The starting design is an 86-residue helical minibinder, modelled against a type II toxin-antitoxin system RelE/ParE family toxin from Actinomycetes.

Target sequence: MTKQRDVPRPLKRAEYALVFISSEAQKGWIDCVAAARNAMVDAWETLTRAPEQRTPRMYPLEGKLRYGTYAGQTYVRYQYKFTDSGRLWYFVEHAPKGSKTAGRVLLERCQPGHPKETE

Starting binder: QEFYRRFIQLLEIEALMKLLRYLEEQKAAKGGPLTKAEFLAASERFLREHAAELGISPEELRRIEAKMKALLAEFSEEEFQEDMAQ

A model of the two together, with the target as the first chain:
């Protein structure tokens, strides 16, 4: 069903694979790409390369939001701001030493936010 | 944290983060944890006051409030307090 003419982007051993933890996250990702494709490409590149880097747009949440649970494991919850109102929430799973990738970015929520009022 | 996990799914992230900040302010003003009834009342008051600026229609607001009430009803006061303390 899917055409195979495109060359997939490979990951380096030091990079993270992005995965959805729910169908809601997958649907939200599609909406985010439709709303802000270039910003979402930047988000993809940042998350695959350095998902735990702290910047004004990317940081662990605090308080009761600091941790989340997935598949019986507890993770630090991170937020990535890809536009003024667009948000990604994710966990970072680290792979064992010697693995093919550094681990996985577990996408929990992907929301495009509000459009500008003058649009 | 079964209550909290489900509660944070009821709102979009921006509205949720603002509501949580408001609820922490209410906790601080009270000087202790909010009961289920206080949590619900504060949440409804915040959402009703800010719905327009958060892009929440009157119909969506009613749906969120109904879901919040239903979720809270699944937990006793003791279960709620234990969940929220974690």
């Amino acid at each position: 069903m899917t055409k195979q003419r495109d060359v997939p982007r490979p990951l380096k051993r030091a990079e993270y694979a992005l995965v959805f933890i729910s169908s809601e996250a997958q649907k939200g990702w599609i909406d985010c790409v439709a709303a802000a494709r270039n910003a979402m490409v930047d988000a993809w590149e940042t998350l695959t390369r350095a998902p735990e880097q702290r910047t004004p747009r990317m940081y662990p949440l605090e308080g009761k939001l600091r941790y989340g649970t997935y598949a019986g494991q507890t993770y630090v919850r991170y937020q990535y701001k890809f536009t003024d109102s667009g948000r990604l929430w994710y966990f970072v799973e680290h792979a064992p030493k010697g693995s093919k990738t550094a681990g996985r970015v577990l996408l929990e929520r992907c929301q495009p936010g509000h459009p500008k009022e003058t649009e | 944290q079964e209550f909290y996990r489900r509660f944070i799914q009821l709102l979009e992230i921006e509205a949720l983060m603002k509501l949580l900040r408001y609820l922490e302010e209410q906790k601080a003003a009270k000087g202790g944890p909010l009961t289920k009834a206080e949590f619900l009342a504060a949440s409804e008051r915040f959402l009703r006051e800010h719905a327009a600026e958060l892009g929440i229609s009157p119909e969506e607001l009613r749906r969120i409030e109904a879901k919040m009430k239903a979720l809270l009803a699944e937990f006793s006061e003791e279960e709620f307090q234990e969940d929220m303390a974690q």

The binder's second helix lays Ile13, Leu16 and Met17 against target Trp89, with Leu20 on target Leu65. Binder Ile8, Leu11 and Ile13 make backbone hydrogen bonds to the target strand bearing Arg109 and Gln111, while binder Tyr4 and Met84 meet target Lys64 in a loop.

All structures and outcomes here are computed predictions, unverified by experiment. Each candidate mutates the incumbent, the best binder so far.

What happens when binder Leu20 changes to Asp?

Prediction: The mutation is advantageous, and this candidate becomes the incumbent. Leucine rests against target Leu65, whereas aspartate only grazes it. A polar side chain may suit this spot, though the contacts do not explain the gain.

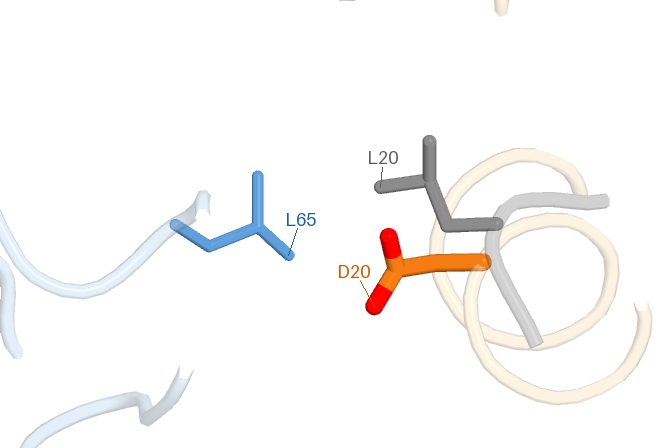
Binder Leu20 to Asp beside target Leu65, with the old side chain gray, the new one orange and the target blue. Each close-up shows one of several predicted models, with close polar atoms joined by dashes; the text counts only contacts that most of the models share.

How do Tyr4 to Arg and Leu11 to Ile fare together?

Prediction: The pair is inferior by the score. The binder sits differently, trading tyrosine's packing on target Lys64 and Leu65 for a hydrogen bond to target Tyr67, with the arginine near the like charge of target Arg66. Binder position 11 loses its backbone bond to target Arg109.

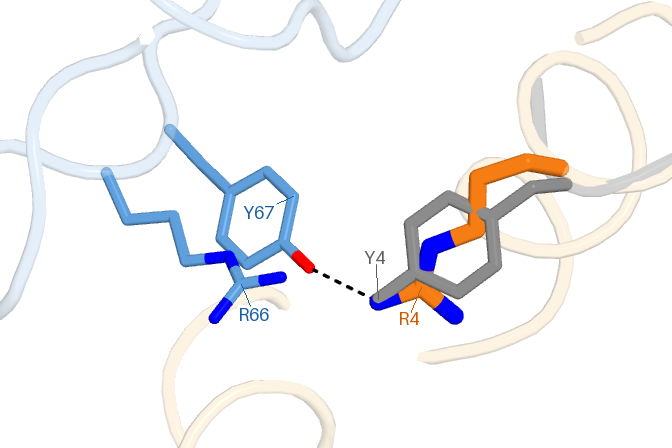
Binder Tyr4 to Arg, with target Arg66 and Tyr67.

What about Ile13 to Ala with Asp83 to Ala?

Prediction: Computed affinity decreases. Isoleucine nestles among target Arg87, Trp89, Arg109 and Gln111, a space alanine is probably too small to fill. In the altered pose, binder Ala13 meets target Tyr67, and position 83 loses its backbone bond to target Lys64.

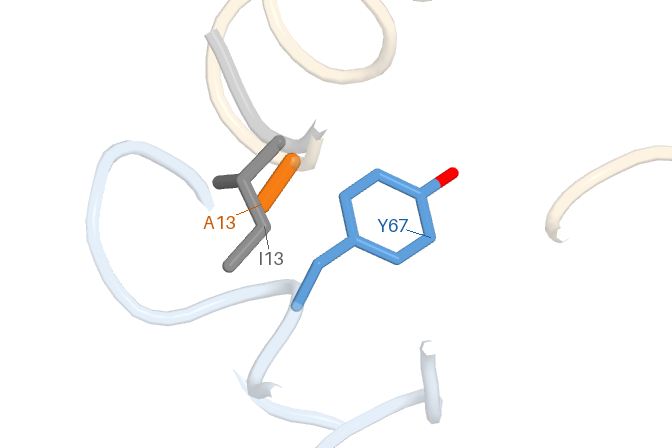
Binder Ile13 to Ala, with target Tyr67.

What follows from Glu14 to Asp plus Met84 to Ile?

Prediction: The combination is severely damaging. In the incumbent, Glu14 brushes target His114, and Met84 packs and hydrogen-bonds with target Lys64. The candidate cannot be placed reliably, so its contacts offer no explanation.

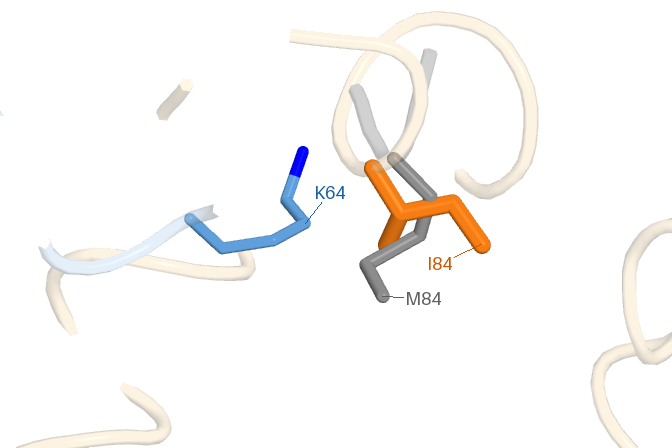
Binder Met84 to Ile, with target Lys64.

How does Glu12 to Asp with Ile13 to Gly compare?

Prediction: It is far inferior by the score. The binder shifts, position 12 leaves target Gln111, and glycine merely skims target Tyr67. Removing the isoleucine side chain plausibly costs both buried surface and helix stability, although the aspartate may contribute.

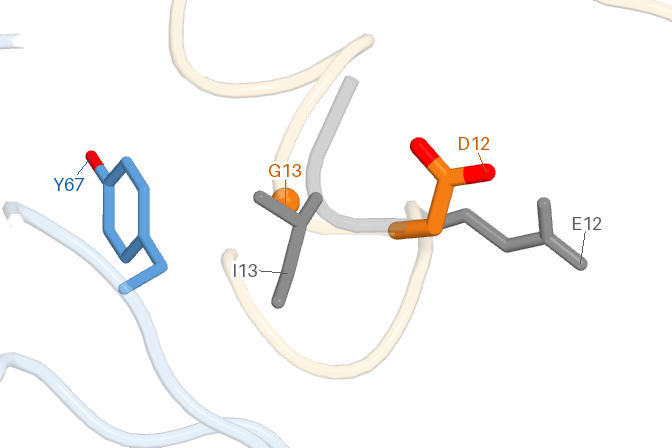
Binder Ile13 to Gly and Glu12 to Asp, with target Tyr67.

What do Ile8 to Leu and Glu12 to Pro do?

Prediction: Modelled affinity decreases sharply. Leucine preserves the contacts with target Leu65 and Arg109, but proline hardly reaches target Gln111, and binder Asp83 loses its bond to target Lys64. Proline's rigid backbone may distort the binder's loop, though its effect is not isolated.

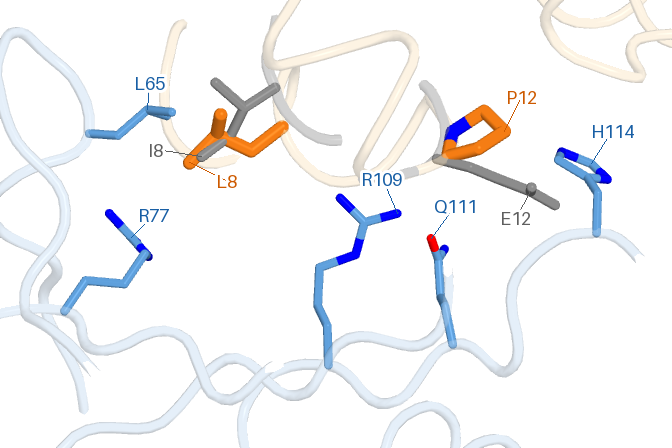
Binder Ile8 to Leu and Glu12 to Pro, with target Leu65, Arg109 and Gln111.

Where do Tyr4 to Lys and Gln86 to Met lead?

Prediction: Together they are damaging. Lysine finds no lasting partner, perhaps because it lacks the broad ring that covers target Lys64 and Leu65. The binder settles differently, with position 86 leaving the fringe of target Lys64 for a backbone bond to target Arg54.

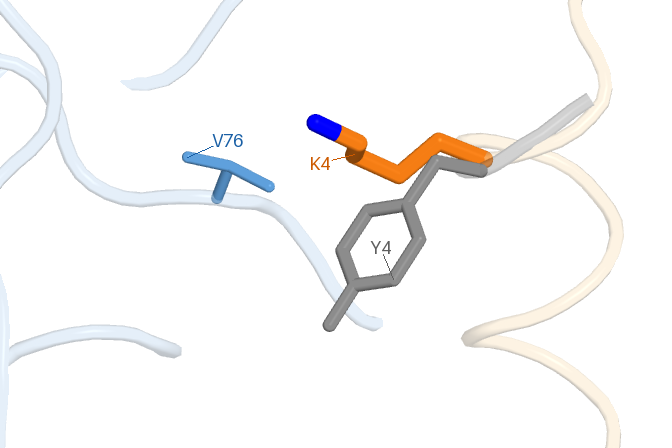
Binder Tyr4 to Lys, with target Val76.

What does Leu11 to Phe do alone?

Prediction: The candidate is inferior by the score. The pose changes, and a backbone bond to target Arg109 gives way to a faint contact with target Thr74. Side-chain shape seems to matter even where the contact runs through the backbone.

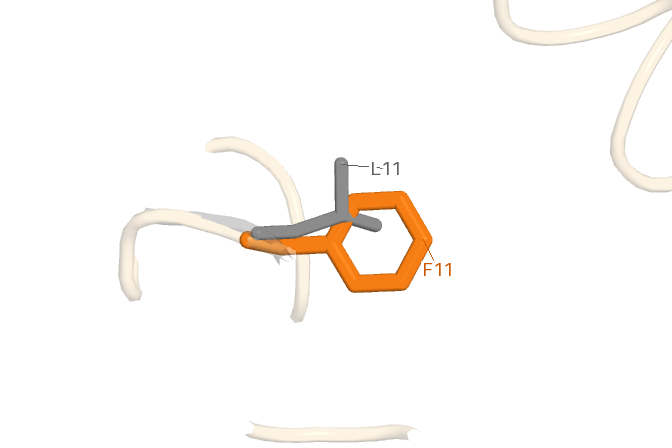
Binder Leu11 to Phe in close-up.

How do Met17 to Glu and Asp20 to Asn perform?

Prediction: Computed affinity increases, and both mutations enter the incumbent. Position 17 gives up target Trp89 to hydrogen-bond with target Tyr59 and lean on target Leu61. Asparagine, which unlike aspartate can donate a side-chain hydrogen bond, engages the backbone of target Glu62 and packs against target Leu65.

Binder Ile13 also gains target Leu88, and binder Glu14 gains target Ser85 and Arg87, although binder Ile8 slips off target Leu65. Better polar pairing is a likely reason, but neither mutation can be credited alone.

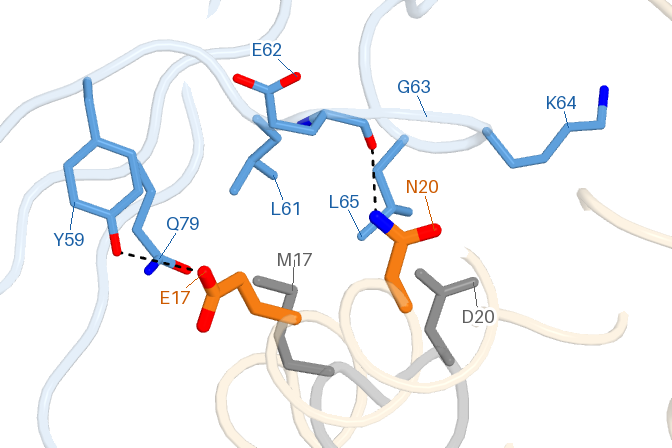
Binder Met17 to Glu and Asp20 to Asn, with target Tyr59, Leu61, Glu62 and Leu65.

What comes of Glu12 to Lys with Glu60 to Lys?

Prediction: These charge reversals are strongly damaging. The binder repositions, and residue 12 loses its packing on target Gln111 and its hydrogen bond to target His114. Binder residue 60 has no stable target contact before or after.

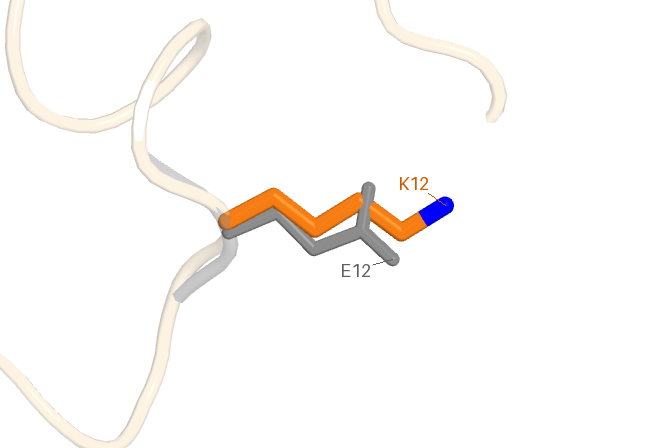
Binder Glu12 to Lys in close-up.

And Tyr4 to Gln with Met84 to Tyr?

Prediction: By the score, this candidate is much inferior. Both positions still touch target Lys64, glutamine bonds to the backbone of target Lys64 and Tyr67, and binder Asp83 gains a salt bridge to that lysine. Losses along the second helix may outweigh this: binder Ile13 leaves target Leu88, binder Glu17 leaves target Leu61, and binder Glu14 loses its salt bridge to target Arg87.

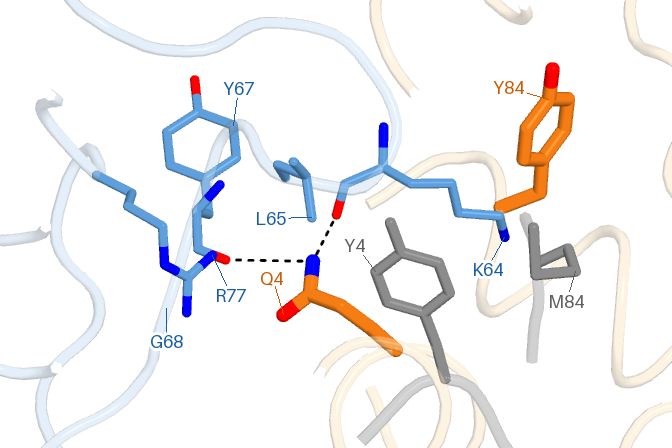
Binder Tyr4 to Gln and Met84 to Tyr, with target Lys64, Leu65 and Tyr67.

What if Leu11 to Phe accompanies Glu60 to Lys?

Prediction: Expected affinity decreases greatly. Position 11 keeps its backbone bond to target Arg109, and position 60 still has no target partner. However, binder Ile13 loses target Leu88, and binder Glu14 loses salt bridges to target Arg87 and Lys116, suggesting an indirect disturbance.

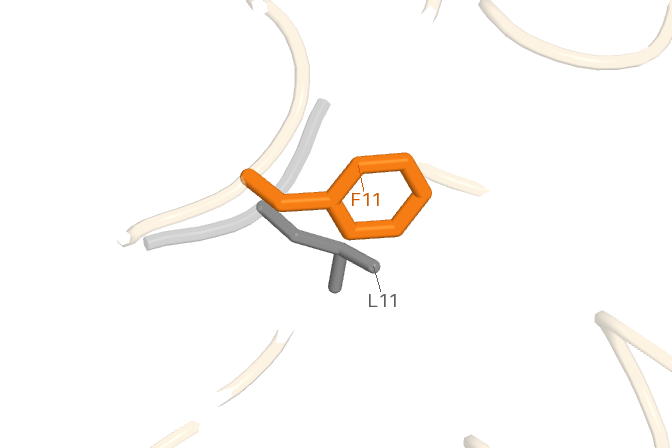
A close view of binder Leu11 to Phe.

How does Asn20 to Asp fare alongside Glu60 to Lys?

Prediction: The pair is highly damaging. Position 20 lets go of target Glu62 and Leu65, consistent with losing the amide donor. Bonds from binder Arg21 to target Tyr59 and from binder Asp83 to target Lys64 also disappear. The share due to Glu60 to Lys is unknown.

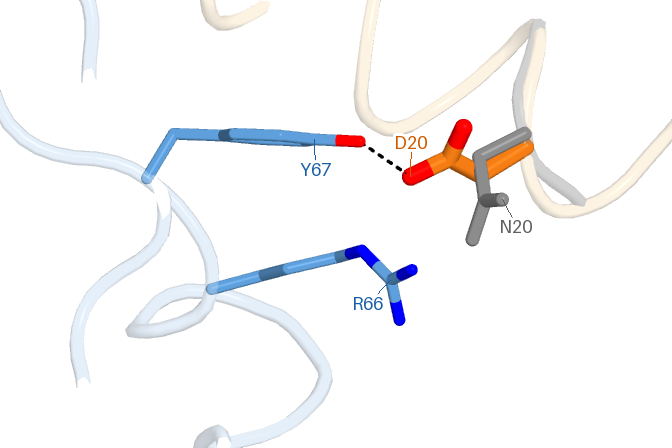
Binder Asn20 to Asp, with target Arg66 and Tyr67.

What results from Glu14 to Lys and Glu17 to Phe?

Prediction: Modelled affinity decreases steeply. No dependable pose emerges, so only the old contacts offer clues. Lysine would bring a positive charge toward target Arg87 and Lys116, and phenylalanine cannot reproduce glutamate's hydrogen bond to target Tyr59.

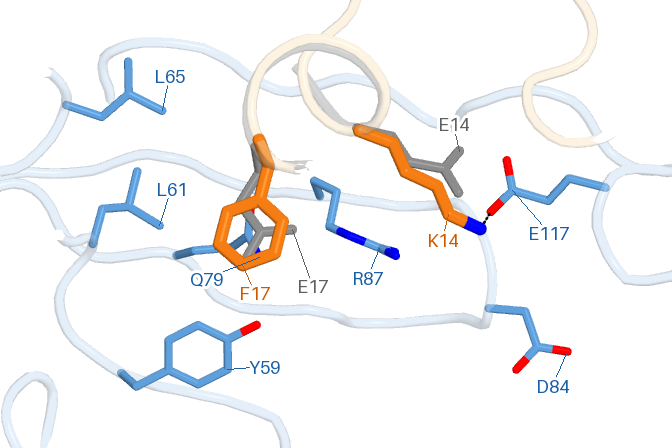
Binder Glu17 to Phe and Glu14 to Lys, with target Tyr59, Leu61 and Arg87.

What about Glu12 to Asp with Leu54 to Asn?

Prediction: The result is far inferior by the score. The shorter acid scarcely reaches target Gln111 and His114, and binder position 54 loses its backbone bond to that histidine. Binder Ile13 and Glu14 also shed packing contacts, so the disturbance appears to spread.

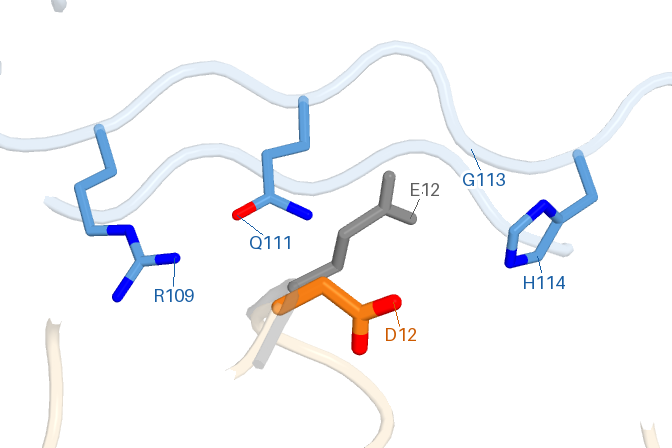
Binder Glu12 to Asp, with target Arg109, Gln111 and His114.

What does Glu12 to Lys do by itself?

Prediction: This single mutation is severely damaging. Contacts with target Gln111 and His114 vanish as the binder adopts another pose. Repulsion from this basic stretch of the target is a plausible cause, and the damage needs no help from Glu60 to Lys.

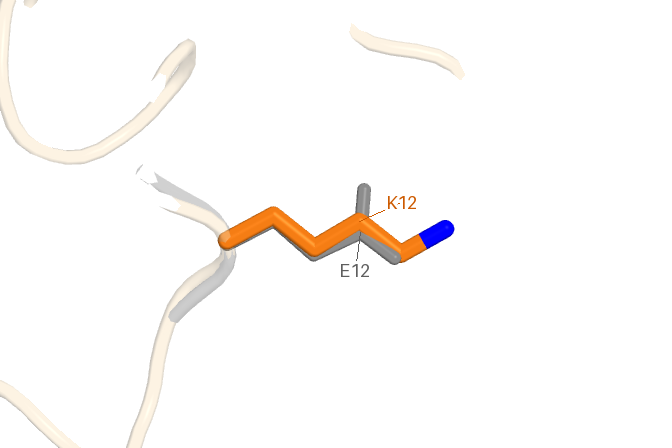
A close view of binder Glu12 to Lys.

How do Ile8 to Leu and Glu12 to His fare?

Prediction: The candidate is superior by the score and becomes the incumbent. Leucine restores packing on target Leu65 while keeping the backbone bond to target Arg109. Histidine only brushes target Gln111 and His114, so glutamate's closer contacts appear dispensable here. Binder Met84 gains a backbone bond to target Lys64, while binder Arg21 loses its bond to target Tyr59. The leucine packing may help, but neither mutation is tested alone.

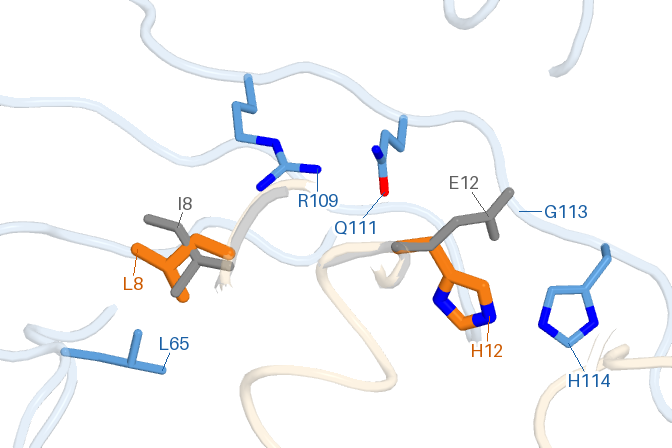
Binder Ile8 to Leu and Glu12 to His, with target Leu65, Arg109, Gln111 and His114.

This incumbent is the best design overall, with predicted affinity far above the start and a confidently modelled interface. It carries Ile8 to Leu, Glu12 to His, Met17 to Glu and, by way of Asp, Leu20 to Asn.

Final binder: QEFYRRFLQLLHIEALEKLNRYLEEQKAAKGGPLTKAEFLAASERFLREHAAELGISPEELRRIEAKMKALLAEFSEEEFQEDMAQ

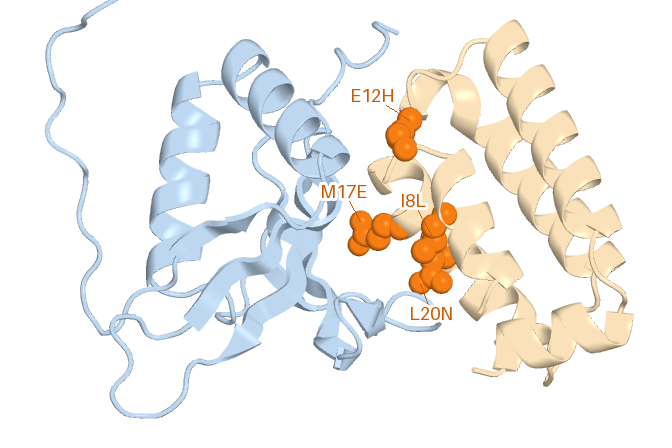
The final complex, with the target pale blue, the binder pale orange and side chains that differ from the start as orange spheres.

Against this target, the predictions favor a hydrophobic center with matched polar groups around it. Binder Ile13 and Leu16 cover target Trp89. An acid at binder position 14 pairs with target Arg87, glutamate at 17 bonds to target Tyr59 and Gln79, and an amide at 20 meets the backbone of target Glu62. Binder Tyr4 and Leu8 supply aromatic and aliphatic packing on target Leu65. Backbone bonds tie binder positions 8, 11 and 13 to target Arg109 and Gln111, binder Leu54 to target His114, and the binder's tail to target Lys64.

The predictions most directly disfavor lysine at binder position 12 and phenylalanine at 11. With less certainty, since the mutations come in pairs, they also argue against shrinking binder Ile13, replacing binder Tyr4, Glu14 or Met84, or placing proline or aspartate at 12 or lysine at 60.